# An antibody Fv against a PB1 domain-containing protein from Noctuidae

Target sequence: MPTQLVNQDNHQNDVRVKTVYNGDVMITYINHNINFEEFTQEMVAICRFMPDQVFTMKWVDEEGDPCTISTQLELDEALRLYEINRDSELTVHGVGTAAPQDGAANFHPN

Starting heavy and light chains, each numbered sequentially: VH: QVQLVQSGAEVKKPGSSVKVSCKASGYGSDILLINWVRQAPGQGLEWMGRVFIENGGTDYAEKFKKRVTITADKSTSTAYMELSSLRSEDTAVYYCARAVLFSPGGSYWGQGTLVTVSS VL: EIVLTQSPDFQSVTPKEKVTITCSANSALLVMYWYQQKPDQSPKLWVHGTSSLASGVPSRFSGSGSGTDFTLTINSLEAEDAATYYCHHFNPVSWTFGGGTKVEIK

Backbone model:
Amino acid sequence: MPTQLVNQDNHQNDVRVKTVYNGDVMITYINHNINFEEFTQEMVAICRFMPDQVFTMKWVDEEGDPCTISTQLELDEALRLYEINRDSELTVHGVGTAAPQDGAANFHPN
Amino acid sequence: QVQLVQSGAEVKKPGSSVKVSCKASGYGSDILLINWVRQAPGQGLEWMGRVFIENGGTDYAEKFKKRVTITADKSTSTAYMELSSLRSEDTAVYYCARAVLFSPGGSYWGQGTLVTVSS
Amino acid sequence: EIVLTQSPDFQSVTPKEKVTITCSANSALLVMYWYQQKPDQSPKLWVHGTSSLASGVPSRFSGSGSGTDFTLTINSLEAEDAATYYCHHFNPVSWTFGGGTKVEIK
């Protein structure tokens, strides 16, 4: 790749994310090399998840199936497919829980 | 890239209001999440609130909630911050800043707008 | 609400010596961000994701930490590093900054 690709290098490193949660749609950009902890932190801010709220992020694949983003590997796979499919944006659904009963009951001491 | 350009410095009397603009330009400027932060002379950074350009949705810091109105005009990619009932302690540089959603090397802050409140 | 306490408030350091800035949070955080600000300038993102340097930041800077304790280090201070450094976090939407650490050349 030439070192002087005006705008294209910047655009290829940024992923346009459409986040859908609770009736709202938010458009943001993330770096393709985002780590999962940063991604999680930004989604908390975008969706306004409360500190004790259990939530899941999901995206929808080509077949219409919801795919979870809960690990670095799953985030990497979502971003890889975004690039391979030449998508114009990655659509992410925030799924706030049902609080309570399930996530909280299985706390890990670690 | 994205650039944030703010309106010019203002001198205001106590009790009045000020409205600072922040125009975003460049790739993706119509979809930004803009935060407002102020800095009094010799002091630290203080978050005031934010607005989504795309839909006008806002969140306010509790300290400013009753005196600040943050708005957006999607068609011009411009965010506005209006602070009312000005006091001398509101003298500060007011910044607009793009939310840091992984723009490494690309944190986008406006140049700042000095608002001076004096009799 | 998140509270970030930076230490020290001020350092005057001989060139080429190490600078250590700490940021302590009142609760465990997933990540920390650091900004550099020079007089009459807007803050610039310096470190993101706790340890990732923003574009153009010299490799003499490093960020580290986890839980409640985070550190920004300058291994060998250069004159252009004289600035105020702020740690930063947000949760859920509110931005919080540390009180800042002003670094000067002795």

All structures and binding effects described here were predicted, and none were measured.

## The target's helix and Arg48

We began with heavy Asp59 to Leu and light Val31 to Thr. The aspartate formed a salt bridge with target Arg48, and the valine rested against target Glu38 and Gln41. Together, these replacements were predicted to be very harmful. No reliable pose emerged, perhaps because leucine could not pair with the arginine's charge. The starting design remained our template, the best so far.

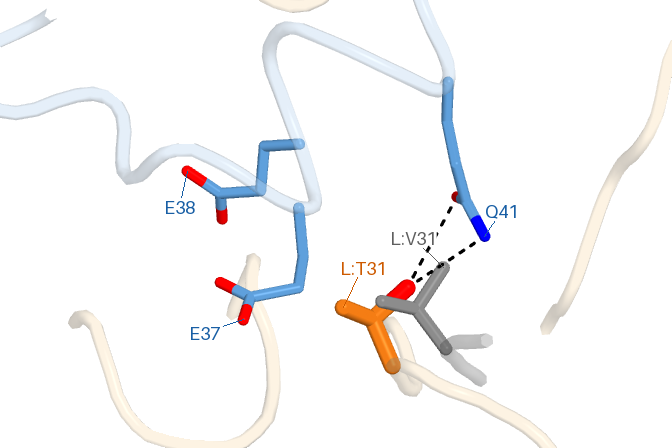
Light Val31 to Thr beside target Glu37, Glu38 and Gln41, with the old side chain gray, the new one orange and target residues blue. These views use one predicted model apiece and draw its polar contacts as dashes; some don't hold up in repeat predictions, and the text doesn't count them.

The second step took heavy Val100 to Ile and light Pro92 to Ala. The valine only grazed target Glu42, and the proline brushed target Val44, Ala45, Arg48 and Phe49. This pair was expected to enhance affinity, and it became the template. Ile100 still made little contact, but Ala92 settled against Val44 and Arg48. The pose shifted, trading some packing elsewhere for a salt bridge between heavy Asp30 and target Arg16. Removing the proline ring may have let the loop seat better.

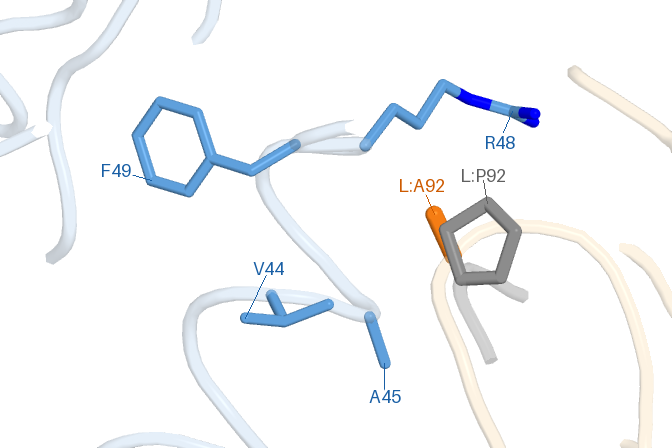
Light Pro92 to Ala beside target Val44, Ala45, Arg48 and Phe49.

Next came light Leu30 to Tyr and light Tyr33 to Asn. The leucine lay against target Glu37 and Thr40, while the tyrosine skimmed target Glu38 and Gln41. The modelled interface deteriorated sharply, leaving no dependable pose. A ring at position 30 may have crowded the helix, or losing the one at 33 may have unsettled the binder's loops.

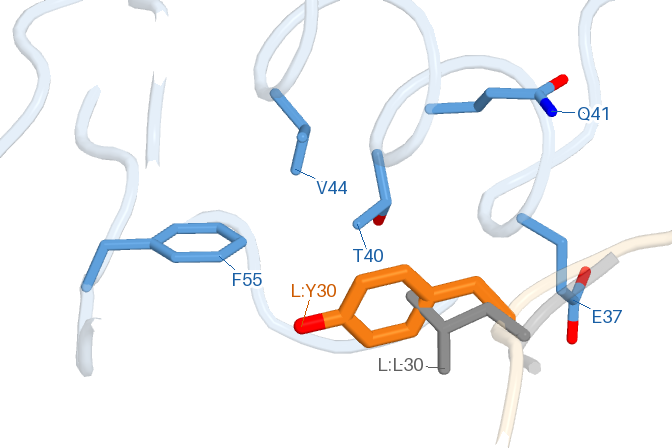
Light Leu30 to Tyr near target Glu37, Thr40, Gln41 and Val44.

From the same template, we tried light Leu30 to Ile and light Phe90 to Val. The leucine touched target Glu37 and Thr40; the phenylalanine covered target Gln41 and Ala45, and its backbone hydrogen-bonded to Gln41. The variant was predicted to bind far more weakly. In a shifted pose, Ile30 kept only Thr40, and Val90 kept only the backbone bond. Light His89 and Ala92 lost packing too. Those short, branched side chains probably covered too little of the helix.

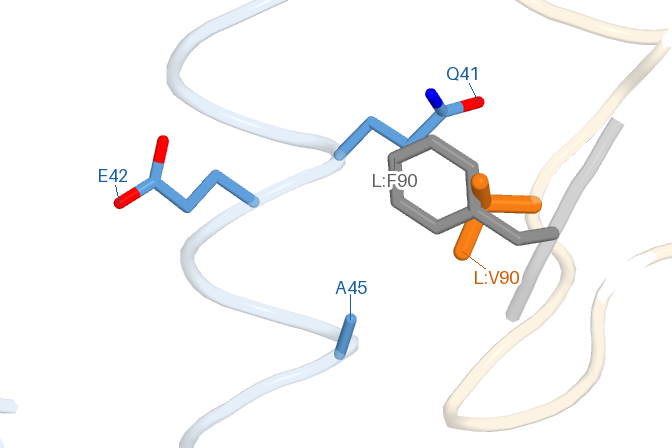
Light Phe90 to Val beside target Gln41, Glu42 and Ala45.

## The strand and the flanks of the helix

Step five combined heavy Asp30 to Trp with light Gly49 to Lys. The aspartate paired with target Arg16 and hydrogen-bonded to target Tyr29, while the glycine's backbone bonded to target Asn35 and Glu38. The result was computed to be strongly unfavorable, with no trustworthy pose. Both replacements added bulk, plausibly obstructing close polar contacts.

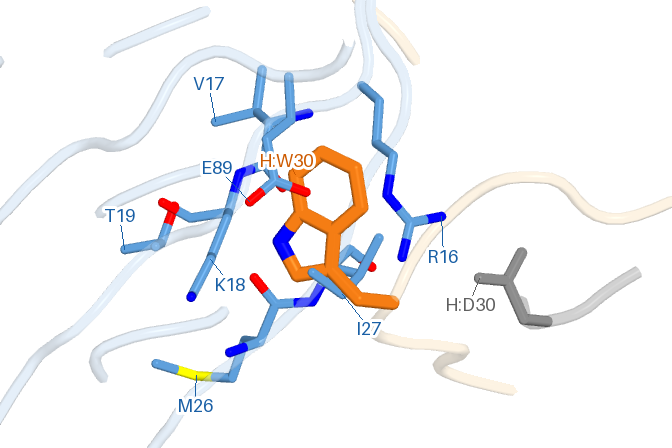
Heavy Asp30 to Trp, laid onto the template's pose, near target Arg16, Lys18, Met26 and Ile27.

Then we took light Ser52 to Lys and light Ala92 to Gly. The serine barely reached target Asn35, and the alanine sat against target Val44 and Arg48. These changes were expected to reduce affinity, so we left them behind. Lys52 found the backbone of target Asn33, but Gly92 made only glancing contacts. The pose moved, losing the Arg16 salt bridge and packing by light Leu30 and His89. Alanine's methyl group may have helped seat the light chain.

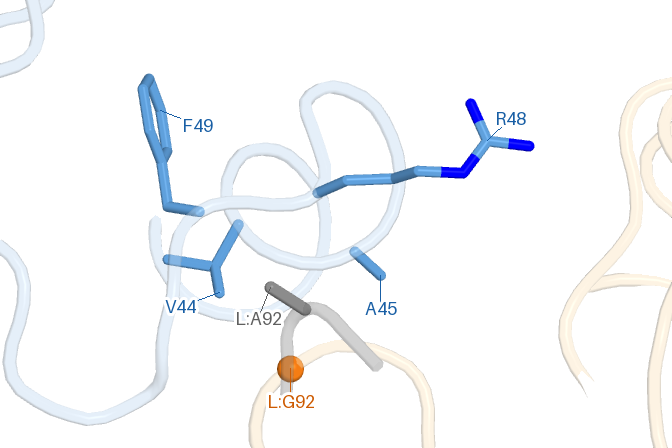
Light Ala92 to Gly beside target Val44, Ala45, Arg48 and Phe49.

The seventh step was heavy Asp30 to Asn with heavy Gly57 to Asp. The aspartate held target Arg16 and Tyr29, whereas the glycine had no lasting partner. The modelled interface improved, giving us a new template. Asn30 packed against target Ile27, and Asp57 formed a salt bridge with target Arg48. As the pose shifted, heavy Phe102 gained a backbone-to-backbone hydrogen bond with Tyr29, and heavy Pro104 and light Tyr33 gained packing. The Arg16 bridge was apparently dispensable, although we could not say which replacement helped more.

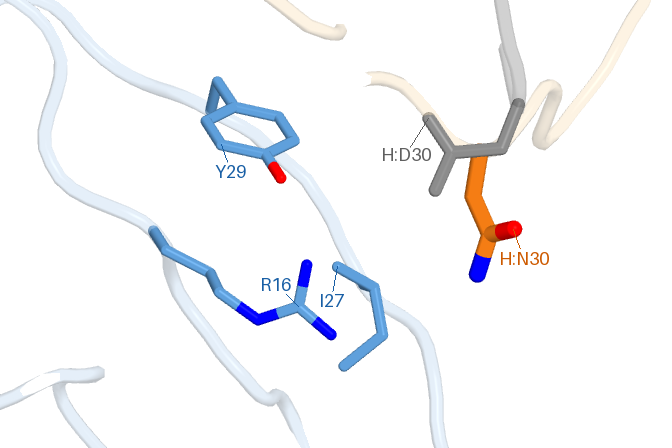
Heavy Asp30 to Asn beside target Arg16, Ile27 and Tyr29.

## The light-chain loops along the helix

On that template, we changed light His89 to Leu and light Phe90 to Leu. Both rings leaned on target Gln41; Phe90 also bonded to it through its backbone and covered target Glu42 and Ala45. The pair was predicted to be very harmful. Leu89 scarcely touched Gln41, and Leu90 lost the hydrogen bond and Glu42. The heavy chain gained some contacts in the shifted pose, but others vanished on both chains. Flat rings seemed to suit this surface better than leucine did.

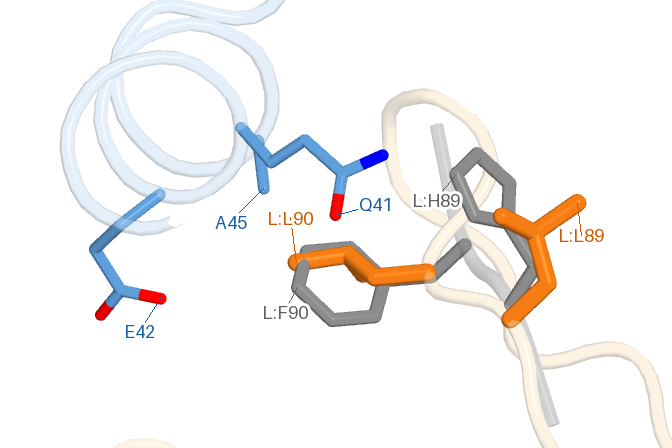
Light Phe90 to Leu and light His89 to Leu beside target Gln41, Glu42 and Ala45.

After that came heavy Leu101 to Tyr and light Ala92 to Leu. Leu101 packed against target Glu42 and Ile46, and Ala92 against target Arg48. Binding was predicted to be much weaker, and no credible pose was found. Either larger side chain could have pushed the partners apart.

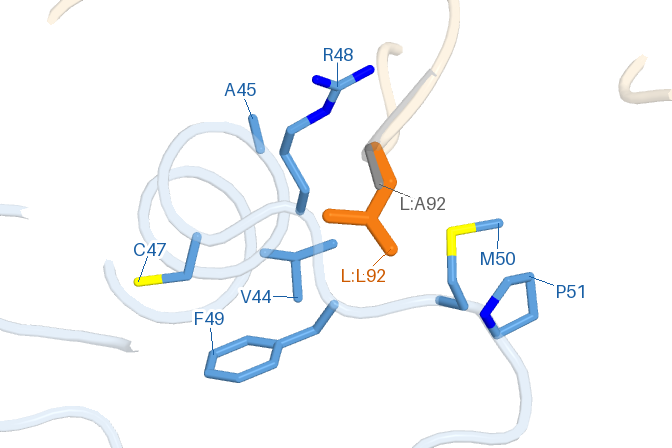
Light Ala92 to Leu, laid onto the template's pose, near target Val44, Ala45, Arg48 and Phe49.

Step ten paired heavy Ser103 to Lys with light Phe90 to Trp. The serine lightly touched target Asp14 and Tyr29; the phenylalanine spanned target Gln41, Glu42 and Ala45. This was computed to be highly unfavorable, with no settled pose. Tryptophan may have been too wide, though lysine could also have been responsible. Smaller and larger substitutes for Phe90 had now all appeared in poorer variants.

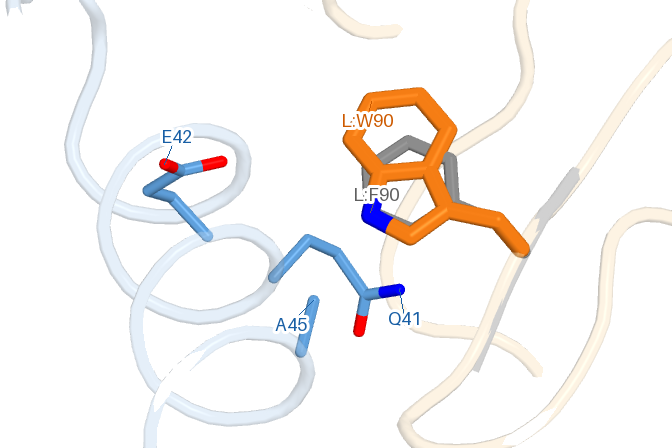
Light Phe90 to Trp beside target Gln41, Glu42 and Ala45.

We then tried light Gly49 to Lys with light Ala92 to Trp. In this template, the glycine's backbone bonded to target Asn35, and the alanine met target Arg48. The combination was expected to reduce affinity greatly. There was no reliable pose to inspect, but both sites may simply have lacked room.

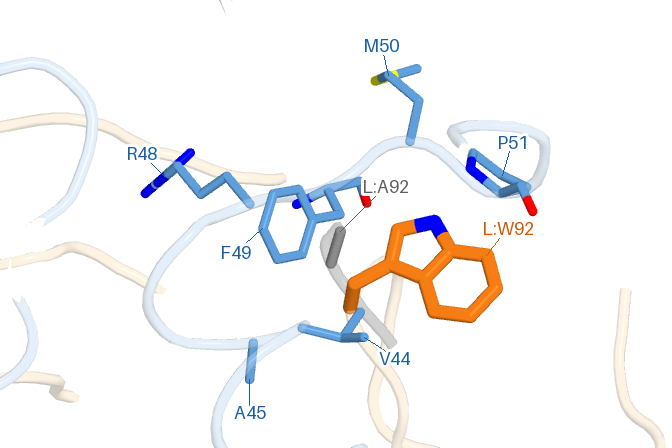
Light Ala92 to Trp near target Val44, Ala45, Arg48 and Met50.

The following step took light Gly49 to Ala and light Ala92 to Phe, at those same contacts with target Asn35 and Arg48. The modelled interface deteriorated severely, again without a dependable pose. Crowding at position 92 would fit the leucine, tryptophan and phenylalanine results alike, so we could not tell whether alanine alone was tolerable at 49.

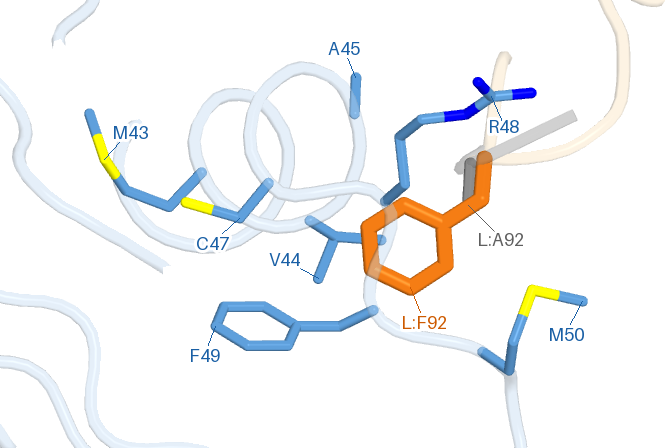
Light Ala92 to Phe, laid onto the template's pose, near target Val44, Ala45, Arg48 and Phe49.

## The heavy-chain loops

Step thirteen made heavy Gly28 to Thr and heavy Ser29 to Gly, where both old residues just brushed target Tyr29. The variant was predicted to bind more tightly, and we carried it forward. Thr28 hydrogen-bonded to target His11, while Gly29 grazed target Ile27 and Tyr29. Heavy Phe102 lost its backbone bond to Tyr29. Threonine's hydroxyl group probably supplied a useful anchor, and glycine may have let the loop adjust.

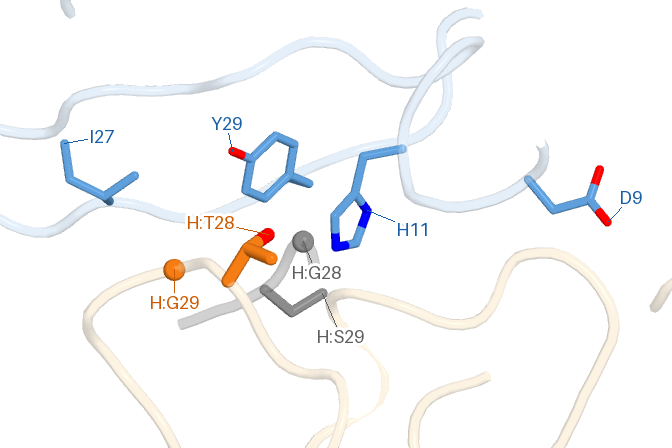
Heavy Gly28 to Thr and heavy Ser29 to Gly near target Asp9, His11, Ile27 and Tyr29.

Next were heavy Phe52 to His and heavy Thr58 to Trp. The phenylalanine rested on target Arg48, which the threonine hardly reached. These replacements were predicted to be harmless but no real help, so the template stayed. Neither new residue held a steady contact, and light Phe90 lost its packing on target Glu42. The contacts did not explain why this cost so little.

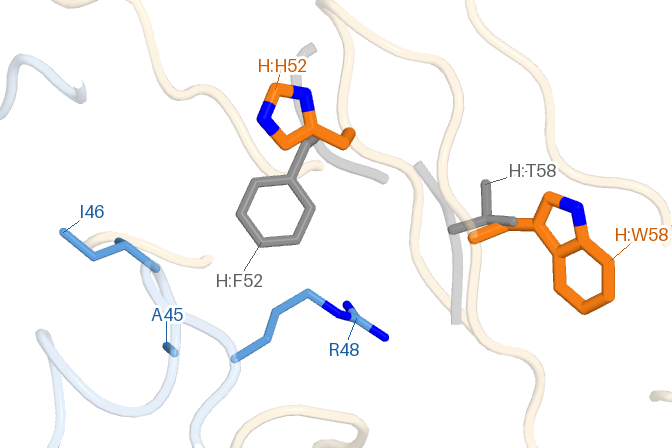
Heavy Phe52 to His and heavy Thr58 to Trp near target Ala45, Ile46 and Arg48.

We also tested heavy Gly29 to Phe with heavy Pro104 to Thr. The glycine skimmed target Ile27 and Tyr29, and the proline lay against target Asp14. The pair was computed to be unfavorable. Phe29 only brushed target Arg16 and Ile27, Thr104 barely reached Asp14, and heavy Asn30 lost its hydrogen bonds to the backbone of Ile27. The ring may have disturbed the loop's pairing with the strand.

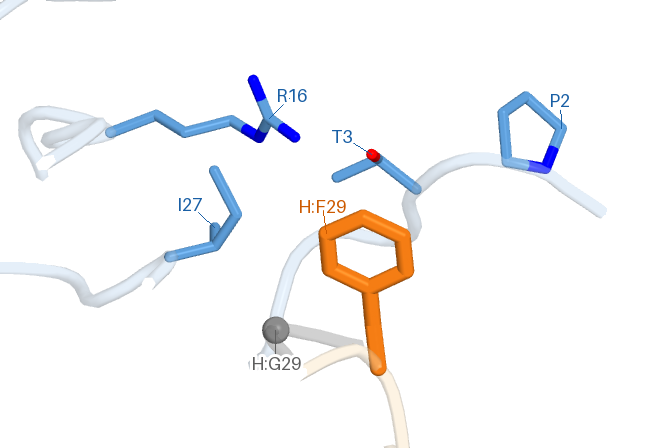
Heavy Gly29 to Phe, with the old binder laid onto the new pose, near target Pro2, Thr3, Arg16 and Ile27.

## What the target wants

The best design came from step thirteen and was predicted to bind far more tightly than the start, with a confidently modelled interface. It carried heavy Thr28, Gly29, Asn30, Asp57 and Ile100, plus light Ala92.

Its sequences were: VH: QVQLVQSGAEVKKPGSSVKVSCKASGYTGNILLINWVRQAPGQGLEWMGRVFIENGDTDYAEKFKKRVTITADKSTSTAYMELSSLRSEDTAVYYCARAILFSPGGSYWGQGTLVTVSS VL: EIVLTQSPDFQSVTPKEKVTITCSANSALLVMYWYQQKPDQSPKLWVHGTSSLASGVPSRFSGSGSGTDFTLTINSLEAEDAATYYCHHFNAVSWTFGGGTKVEIK

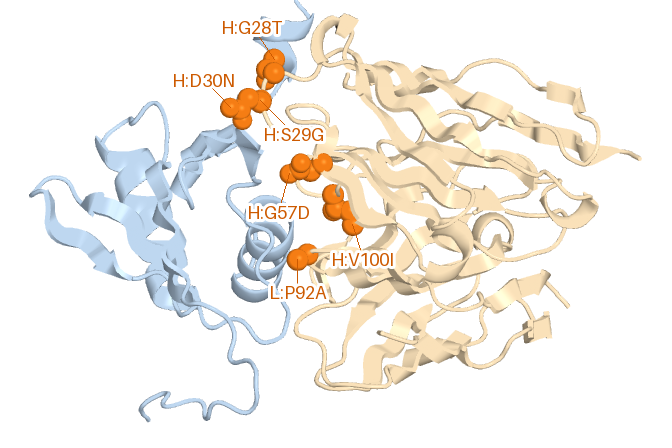
The whole final complex, with the target pale blue, the binder pale orange and side chains that differ from the start as orange spheres.

Replacements always came in pairs, so our preferences at single positions remained inferences. Along the target's helix, the predictions favored a close fit from the light chain: Leu30 and Val31 around target Glu37, His48 hydrogen-bonding to target Glu38, and the rings of His89 and Phe90 over target Gln41. They favored glycine at light 49, its backbone bonded to target Asn35, and alanine at light 92, against target Arg48.

Opposite Arg48, they favored negative charge. Heavy Asp59 held that salt bridge in the final model, where the one from heavy Asp57 was no longer evident. At the target's strand and nearby loop, they favored compact heavy-chain residues: Thr28 bonding to target His11, a flexible Gly29, and Asn30 bonding to the backbone of target Val25 and Ile27. Heavy Leu101, Phe102 and Pro104 added packing on target Glu42, Tyr29 and Asp14, respectively.

Above all, the predictions argued against removing heavy Asp59, exchanging light Phe90, or adding bulk at heavy 29 and 30 or light 49 and 92.